Tuning a nanobody against a helix-turn-helix protein

The target was a DNA-binding helix-turn-helix protein from Eubacteriales: MKTIDSKSMGERIRHRREELNISREQLAELLDVSPKFIADIECGIRGVSLKRLVLLSTNLLISTDYILFGDSPSSNHIFLELINTCPDTKKLQLINIIKQIIDSYNF

The starting binder was a 117-residue nanobody: EVQLVESGGGLVQPGGSLTLSCAASGFTISNYALAWYRQAPGKKRELVAYIITEDNSKYMKSVKGRFTISRDNAKNSVYLQMNSLRAEDTAVYYCAALKYSSTFDYWGQGTLVTVSS

Modelled complex:
């Protein structure tokens, strides 16, 4: 069962903001709130409305699920991200290679 | 090799215009949010603008109405049109390609923009 820990949620928001080189002031501008509001969220003192959760997700380029629960990326998520680094012109070749590997295994 | 290479920086008088370009190689930008950052002497690097899709761009208040970010996925490039330049816009400008995980984030080397009389 997944639960919400406001302190952990705030730490994920802060960490992601810092990774993106966005100041609290800049994030506050993007969300139309005060920098203190951002600081309170990041310290776990203040909860987030659904509207602000969506704005955080959009502006920090992370999922609402990650903000709320901090789930580790699934192996499928990481796999899809790696595949998406492949140029579009070579993705069909990559798919064929994967298919050949799968077809050659004794299952 | 993965690279983001900025160009178009230079010296310009106040009120002038410049267009910054950022060309990506070694990856395609189509699945990335793209951003321009700047770092003035003695200051922290700060966000200027970012663009998620051609129709979804955001600007900091300091540049809104003067700067325009755009992307061209076919040319694997992102641009920053800077108009009505001011002395406080003097900085090294950095291009970034951003994803859900910092593992796939890429940063350029920067291009200097100087706004002075």
């Amino acid at each position: 069962m997944k639960t919400i820990d406001s302190k952990s949620m705030g730490e994920r928001i802060r960490h992601r903001r810092e990774e993106l080189n966005i100041s609290r002031e800049q994030l506050a501008e993007l969300l139309d709130v005060s920098p203190k509001f951002i600081a309170d969220i990041e310290c776990g003192i203040r909860g987030v409305s659904l509207k602000r959760l969506v704005l955080l997700s959009t502006n920090l380029l992370i999922s609402t699920d990650y903000i709320l629960f901090g789930d580790s990326p699934s192996s499928n998520h990481i796999f899809l991200e790696l595949i998406n680094t492949c140029p579009d012109t070579k993705k069909l070749q990559l798919i064929n290679i994967i298919k050949q590997i799968i077809d050659s295994y004794n299952f | 090799e993965v690279q983001l290479v900025e160009s178009g920086g230079g010296l310009v008088q106040p009120g002038g215009s410049l267009t910054l370009s950022c060309a990506a190689s070694g990856f395609t930008i189509s699945n990335y949010a793209l951003a321009w950052y700047r770092q003035a002497p003695g200051k922290k690097r700060e966000l200027v603008a970012y663009i998620i899709t051609e129709d979804n761009s955001k600007y900091m208040k300091s540049v809104k109405g003067r700067f325009t970010i755009s992307r061209d996925n076919a040319k694997n490039s992102v641009y920053l049109q800077m108009n009505s330049l001011r002395a406080e816009d003097t900085a090294v400008y950095y291009c970034a390609a951003l994803k859900y995980s910092s593992t796939f984030d890429y940063w350029g080397q920067g291009t200097l923009v100087t706004v002075s009389s």

The site combined greasy target residues, including Leu20, Ile22, Leu30 and Leu61, with polar ones such as Arg16, Glu19 and Asn59. The nanobody's framework lay against the stretch from Leu20 to Leu30, and all three of its binding loops, the CDRs, reached Leu61. Numbering runs sequentially along each chain and follows no antibody scheme.

Every structure and binding verdict here was computed, with no experiment behind it. At each step, a script mutated the incumbent, the best design so far, and only an improvement replaced it.

Step 1, Y32L/K99Y/Y100F, was predicted to give a worse binder. In CDR3, Phe100 reached beyond target Leu61 to Ile62 and Ser63, and position 99 kept its backbone hydrogen bond to target Arg16. Position 32 made no steady contact either way. The binder's Tyr50 stopped resting against target Asn59, but no single mutation could be blamed.

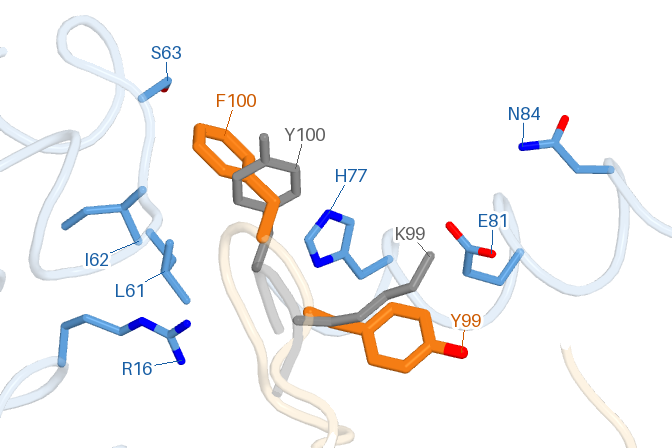
Y100F and K99Y near target Arg16, Leu61 and Ile62, with old side chains gray, new ones orange and target residues blue. Here and below, any dashes link polar atoms that lie close in one sampled model; only those that persist from model to model count as bonds in the text.

In step 2, N31Q/Y100W/S102N was worth a look, because it impaired predicted binding. Binder Trp100 spread over target Ser57, Thr58, Leu61 and Ile62, while position 102 exchanged a hydrogen bond to target Glu19 for contact with Tyr66. Position 31 stayed off the interface. A broader footprint was not enough.

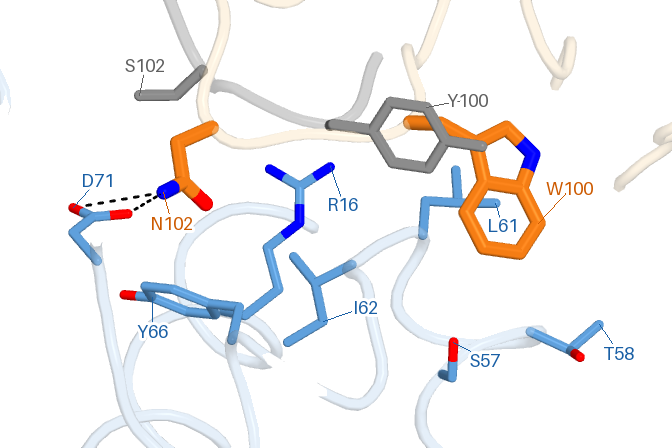
Y100W and S102N beside target Thr58, Leu61, Ile62 and Tyr66.

Modelled binding by the S102W variant trailed that of the incumbent in step 3. The small CDR3 serine had bonded to target Glu19, whereas tryptophan leaned on Ile78 and Glu81. The nanobody shifted, perhaps to accommodate the bulk.

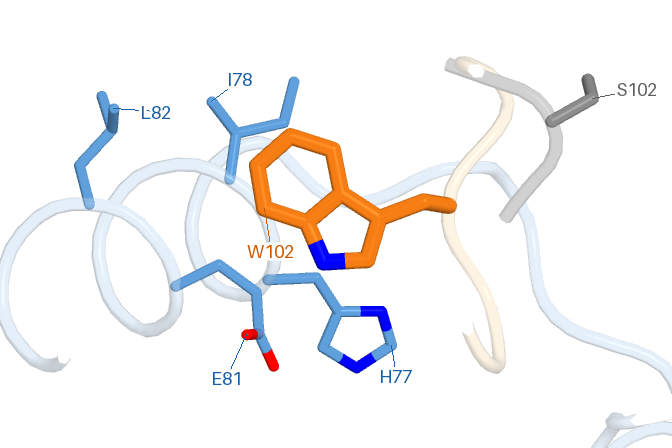
S102W near target Ile78 and Glu81, with the old binder laid onto the new pose.

Step 4, Y50S/L98V/S102H, gave a far worse binder in the prediction. It removed the CDR2 tyrosine that engaged target Leu30 and Asn59, shortened the CDR3 leucine spanning Leu20 and Leu61, and replaced the serine bonded to Glu19. The variant could not be placed reliably, so its own contacts offered no explanation.

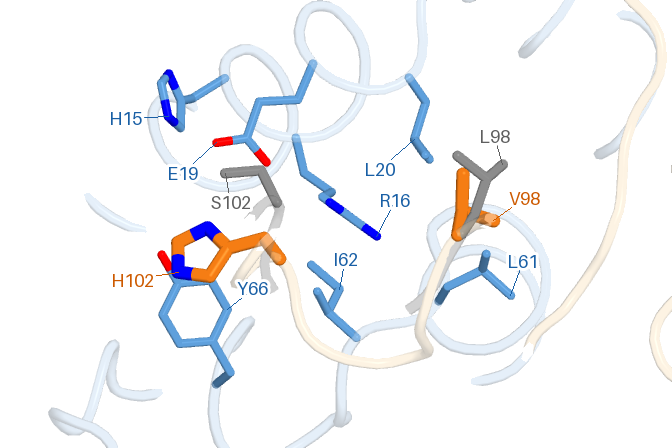
S102H and L98V laid onto the earlier design's pose, near target Glu19, Leu20 and Leu61.

N31L/K99Q/F104Y, step 5, deserved a look because it weakened computed binding. Binder Leu31 found target Ile95, and Gln99 preserved the backbone bond to target Arg16. Position 104 in CDR3 traded greasy contact with target Leu82 for a hydrogen bond to Asn84. That may have been a poor exchange, since polar groups must shed water to pair up.

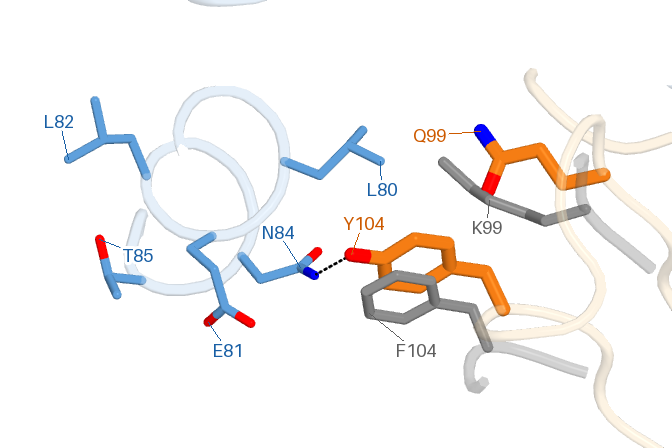
K99Q and F104Y with target Glu81, Leu82 and Asn84.

In step 6, predicted binding by Y100K/S102E fell short of the incumbent's. Binder Lys100 still touched target Leu61, but Glu102 had no steady partner. Lysine probably covered the leucine less well than a ring did, and an acid was an unlikely match for the serine's old partner, target Glu19.

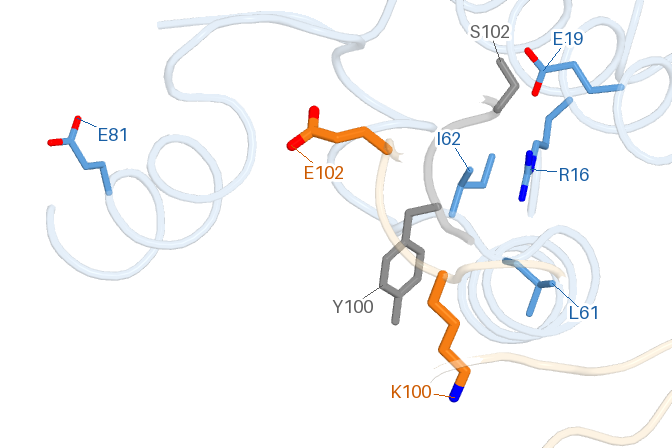
Y100K and S102E with target Arg16, Glu19 and Leu61.

Step 7, Y100F alone, was modelled as a worse binder. The ring stayed on target Leu61, but binder Tyr50 lost its packing against target Asn59, and binder Ser102 its bond to Glu19. The missing hydroxyl had shown no hydrogen bond to the target, so its contribution may have been indirect.

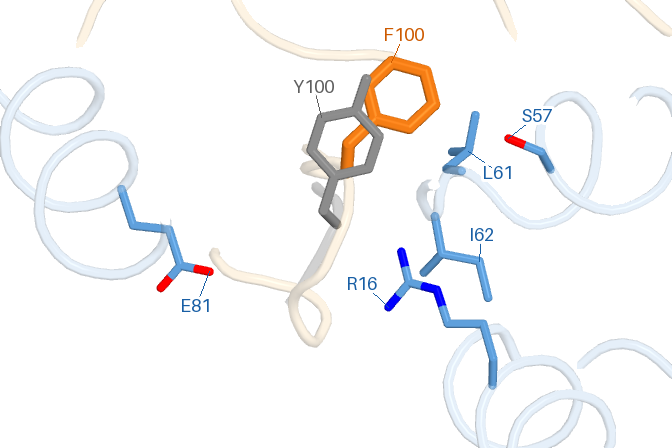
Y100F beside target Leu61 and Ile62.

In step 8, I29L/S101N was worth a look, because it improved predicted binding. Binder Ser101 had only grazed target Arg16. Asn101 formed a backbone-to-backbone hydrogen bond with target Leu61 and lay against His77, while position 29 remained out of contact. Asparagine may have settled CDR3, although the same backbone bond had appeared in steps 1 and 2 without rescuing them. Both mutations were kept, despite losing the same contacts as step 7.

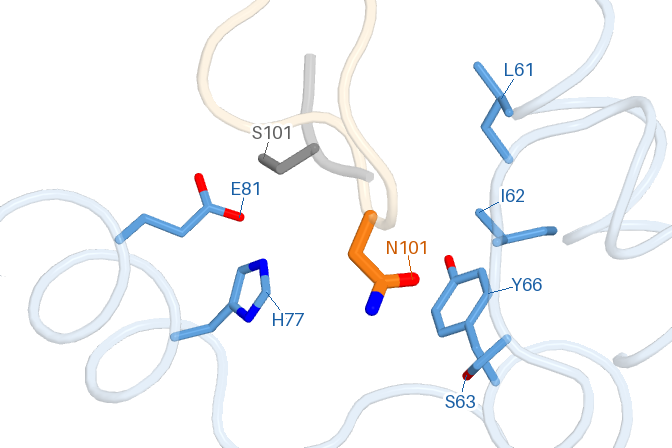
S101N among target Leu61, Ile62, Ser63 and His77.

Computed binding by L34P/T103S/F104L surpassed that of the new incumbent in step 9, and all three mutations were carried forward. Binder Phe104 had touched target Ile78, Glu81 and Leu82, yet neither Leu104 nor Pro34 had a steady partner, and Ser103 merely brushed the target. The gains came in CDR2, where Tyr50 regained its packing against target Asn59 and bonded to its backbone, and Ile52 reached target Thr58. The mutations may have helped that loop sit closer.

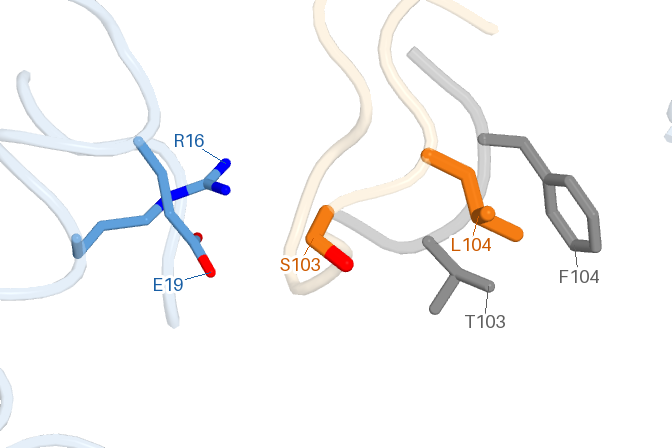
F104L and T103S near target Arg16 and Glu19, with the old binder laid onto the new pose.

Step 10, A33V/S57P/L98F, was a roughly neutral change by prediction and was not kept. Binder Val33 touched target Leu61 as alanine had, and position 57 stayed clear. Binder Phe98 held target Leu20 but let go of Leu61. Together, the larger greasy side chains brought no evident benefit.

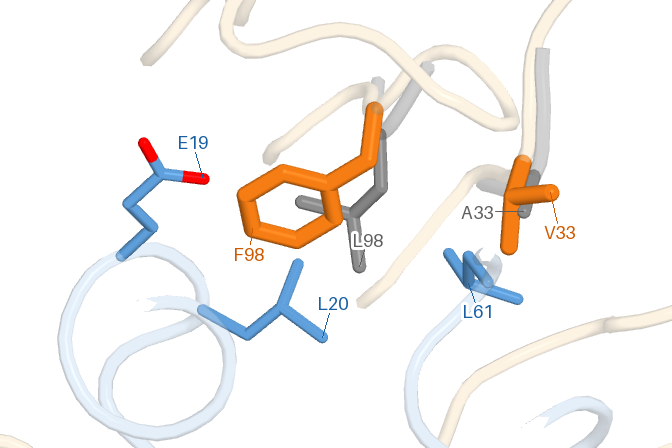
L98F and A33V beside target Leu20 and Leu61.

K99I/S103N merited attention in step 11 because it reduced expected binding. Binder Ile99 retained the backbone bond to target Arg16, and Asn103 only skimmed target Glu19. The nearly unchanged contacts did not explain the loss.

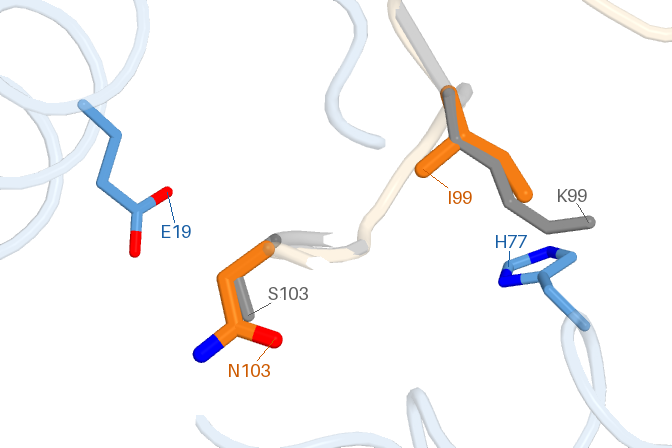
K99I and S103N near target Glu19 and His77, with the old binder laid onto the new pose.

In step 12, modelled binding by Y100M lagged behind the incumbent's. Methionine kept the tyrosine's contacts with target Leu61 and Ile62 and added Ser63. Since phenylalanine had also done worse, this CDR3 position seemed to prefer a rigid ring and a hydroxyl together.

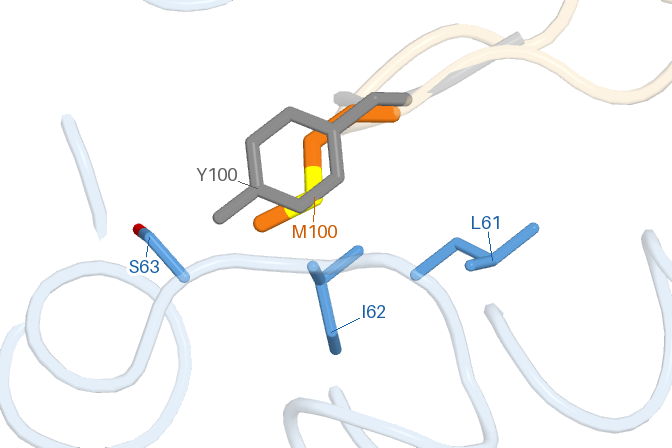
Y100M against target Leu61, Ile62 and Ser63, with the old binder laid onto the new pose.

Step 13, Y50F/S103D, was predicted to bind less well. Without a hydroxyl, binder Phe50 kept target Leu30 but lost its hydrogen bonding and packing with Asn59. Binder Asp103 also put a negative charge near target Glu19. Either change could have accounted for the decline.

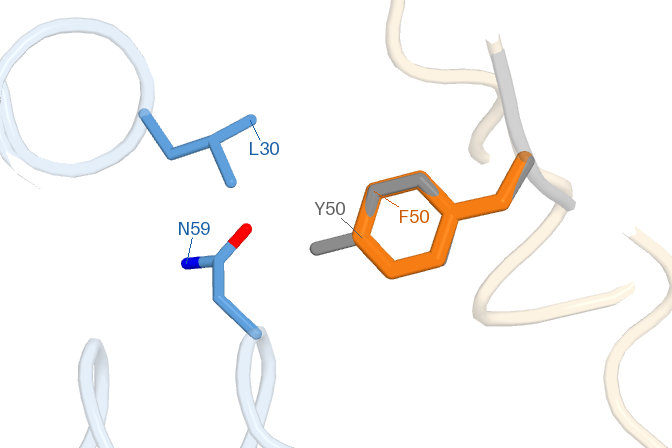
Y50F with target Leu30 and Asn59, the old binder laid onto the new pose.

In step 14, N101L was instructive because it impaired computed binding. In the incumbent, the asparagine had bonded to the backbone of target Leu61 and Ser63 and touched Ile62. Leucine went to target Ile78 instead, and the nanobody shifted, losing framework contacts with target Asn21 and Gln26 while gaining others. This suggested that Asn101 helped hold the whole orientation.

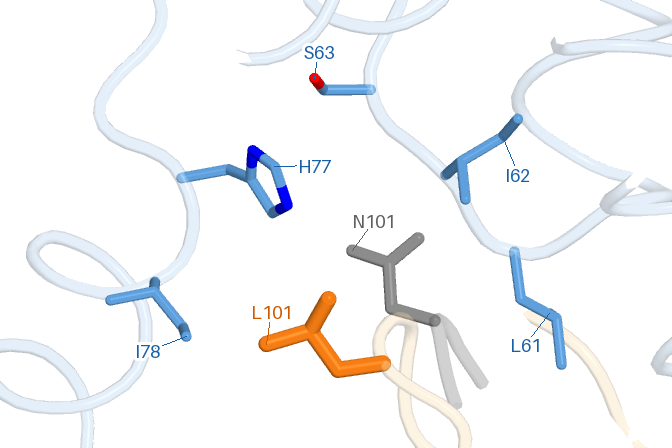
N101L with target Leu61, Ser63 and Ile78.

Predicted binding by N31L/A33Y/I52Y trailed the incumbent's in step 15. Binder Leu31 made no steady contact, and both new tyrosines touched target Leu61. However, position 52 lost target Asn59, and binder Tyr50 lost its packing against Leu30 and Asn59 and its bond to the latter's backbone. The added rings may have crowded it out.

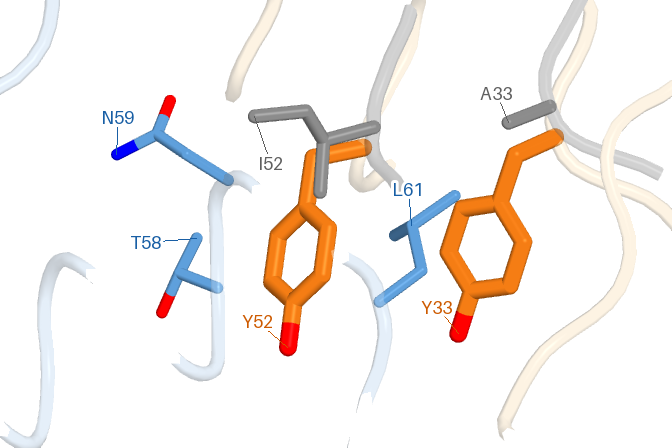
I52Y and A33Y beside target Thr58, Asn59 and Leu61.

Step 16, F27Y/Y50D/L98I, was computed to be a far worse binder. Position 27 stayed off the interface, and binder Ile98 still spanned target Leu20 and Leu61. In CDR2, Asp50 kept none of the tyrosine's contacts, and Ile52 lost target Leu61. Removing Tyr50 was the likeliest cause, as in step 4.

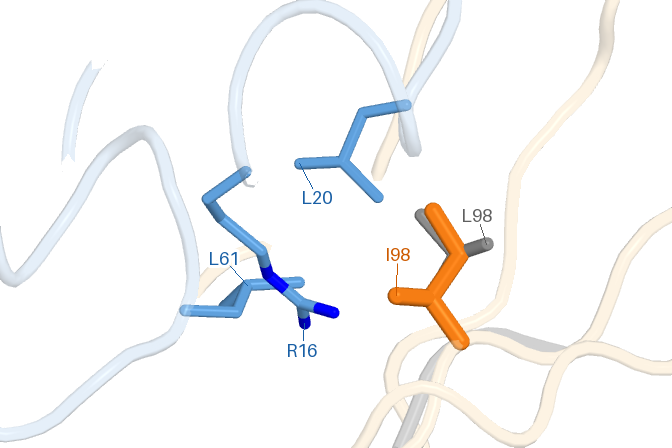
L98I near target Leu20 and Leu61, with the old binder laid onto the new pose.

I52L/N101T, step 17, was worth a look because it lowered predicted binding. Binder Leu52 preserved the isoleucine's contacts, but Thr101 left the target's Leu61 loop for Ile78. The nanobody shifted much as in step 14, pointing to position 101. Both times, a new salt bridge from binder Lys99 to target Glu81 failed to compensate.

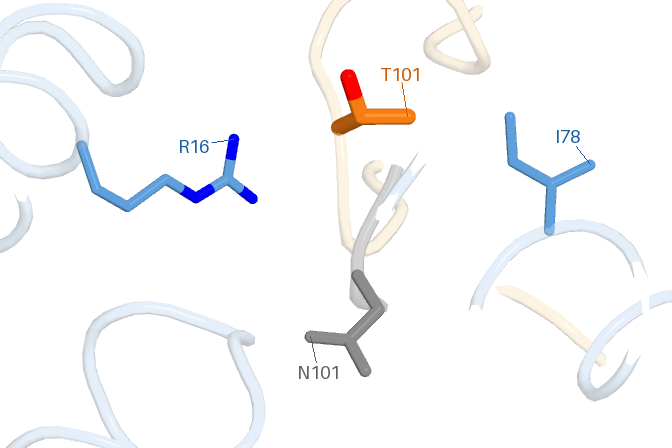
N101T near target Arg16 and Ile78, with the old binder laid onto the new pose.

In step 18, modelled binding by D105S exceeded the incumbent's, and the mutation was kept. The CDR3 aspartate had sat at the fringe of target Glu19 and Leu20. Serine made no steady contact, though binder Tyr100 gained one with target Ser63. Removing an acid near Glu19 plausibly eased repulsion.

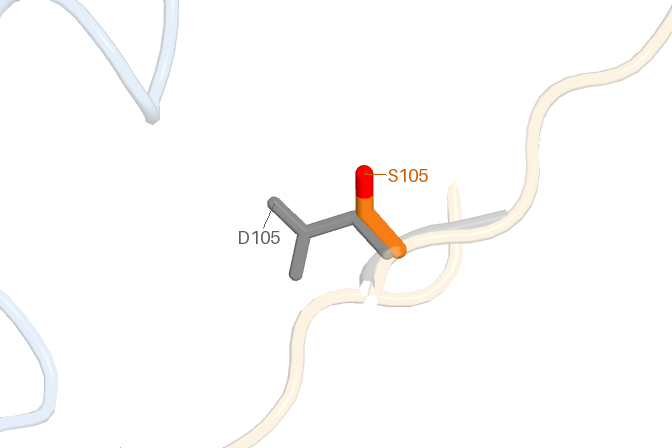
D105S, with the old binder laid onto the new pose and no target residue close enough to draw.

The best design carried I29L/L34P/S101N/T103S/F104L/D105S and was predicted to bind far better than the start, with a confidently modelled interface: EVQLVESGGGLVQPGGSLTLSCAASGFTLSNYAPAWYRQAPGKKRELVAYIITEDNSKYMKSVKGRFTISRDNAKNSVYLQMNSLRAEDTAVYYCAALKYNSSLSYWGQGTLVTVSS

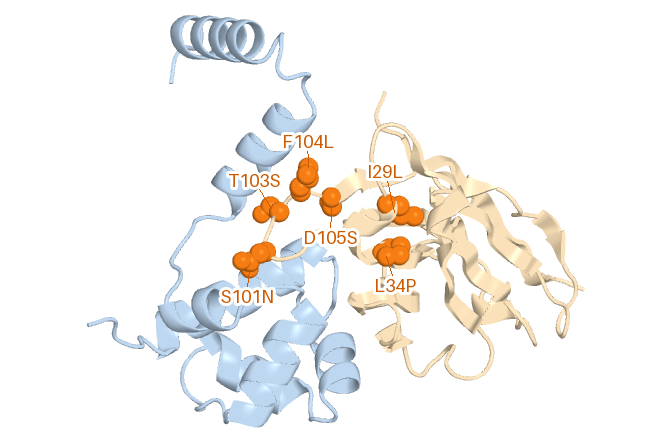
The final complex, with the target pale blue, the binder pale orange and side chains that differ from the start as orange spheres.

For this target, the predictions favored surrounding its Leu61 with modest hydrophobic side chains, the binder's Ala33, Ile52 and Leu98, plus a tyrosine at 100. They favored another tyrosine at 50, offering a ring to target Leu30 and hydrogen bonds to Asn59, and an asparagine at 101 to engage the backbone of target Leu61 and Ser63. The binder's framework Tyr37, Leu47, Met60 and Lys61, never mutated, held the adjoining surface.

Further along CDR3, the preference was for small, uncharged residues, with serines at 102, 103 and 105 and a leucine at 104 that ended up against target Ile78. The predictions argued against acids near target Glu19, bulky rings at binder positions 33, 52 and 102, and replacing the binder's Tyr50, Tyr100 or Asn101, though several of these lessons rested on mutations made together.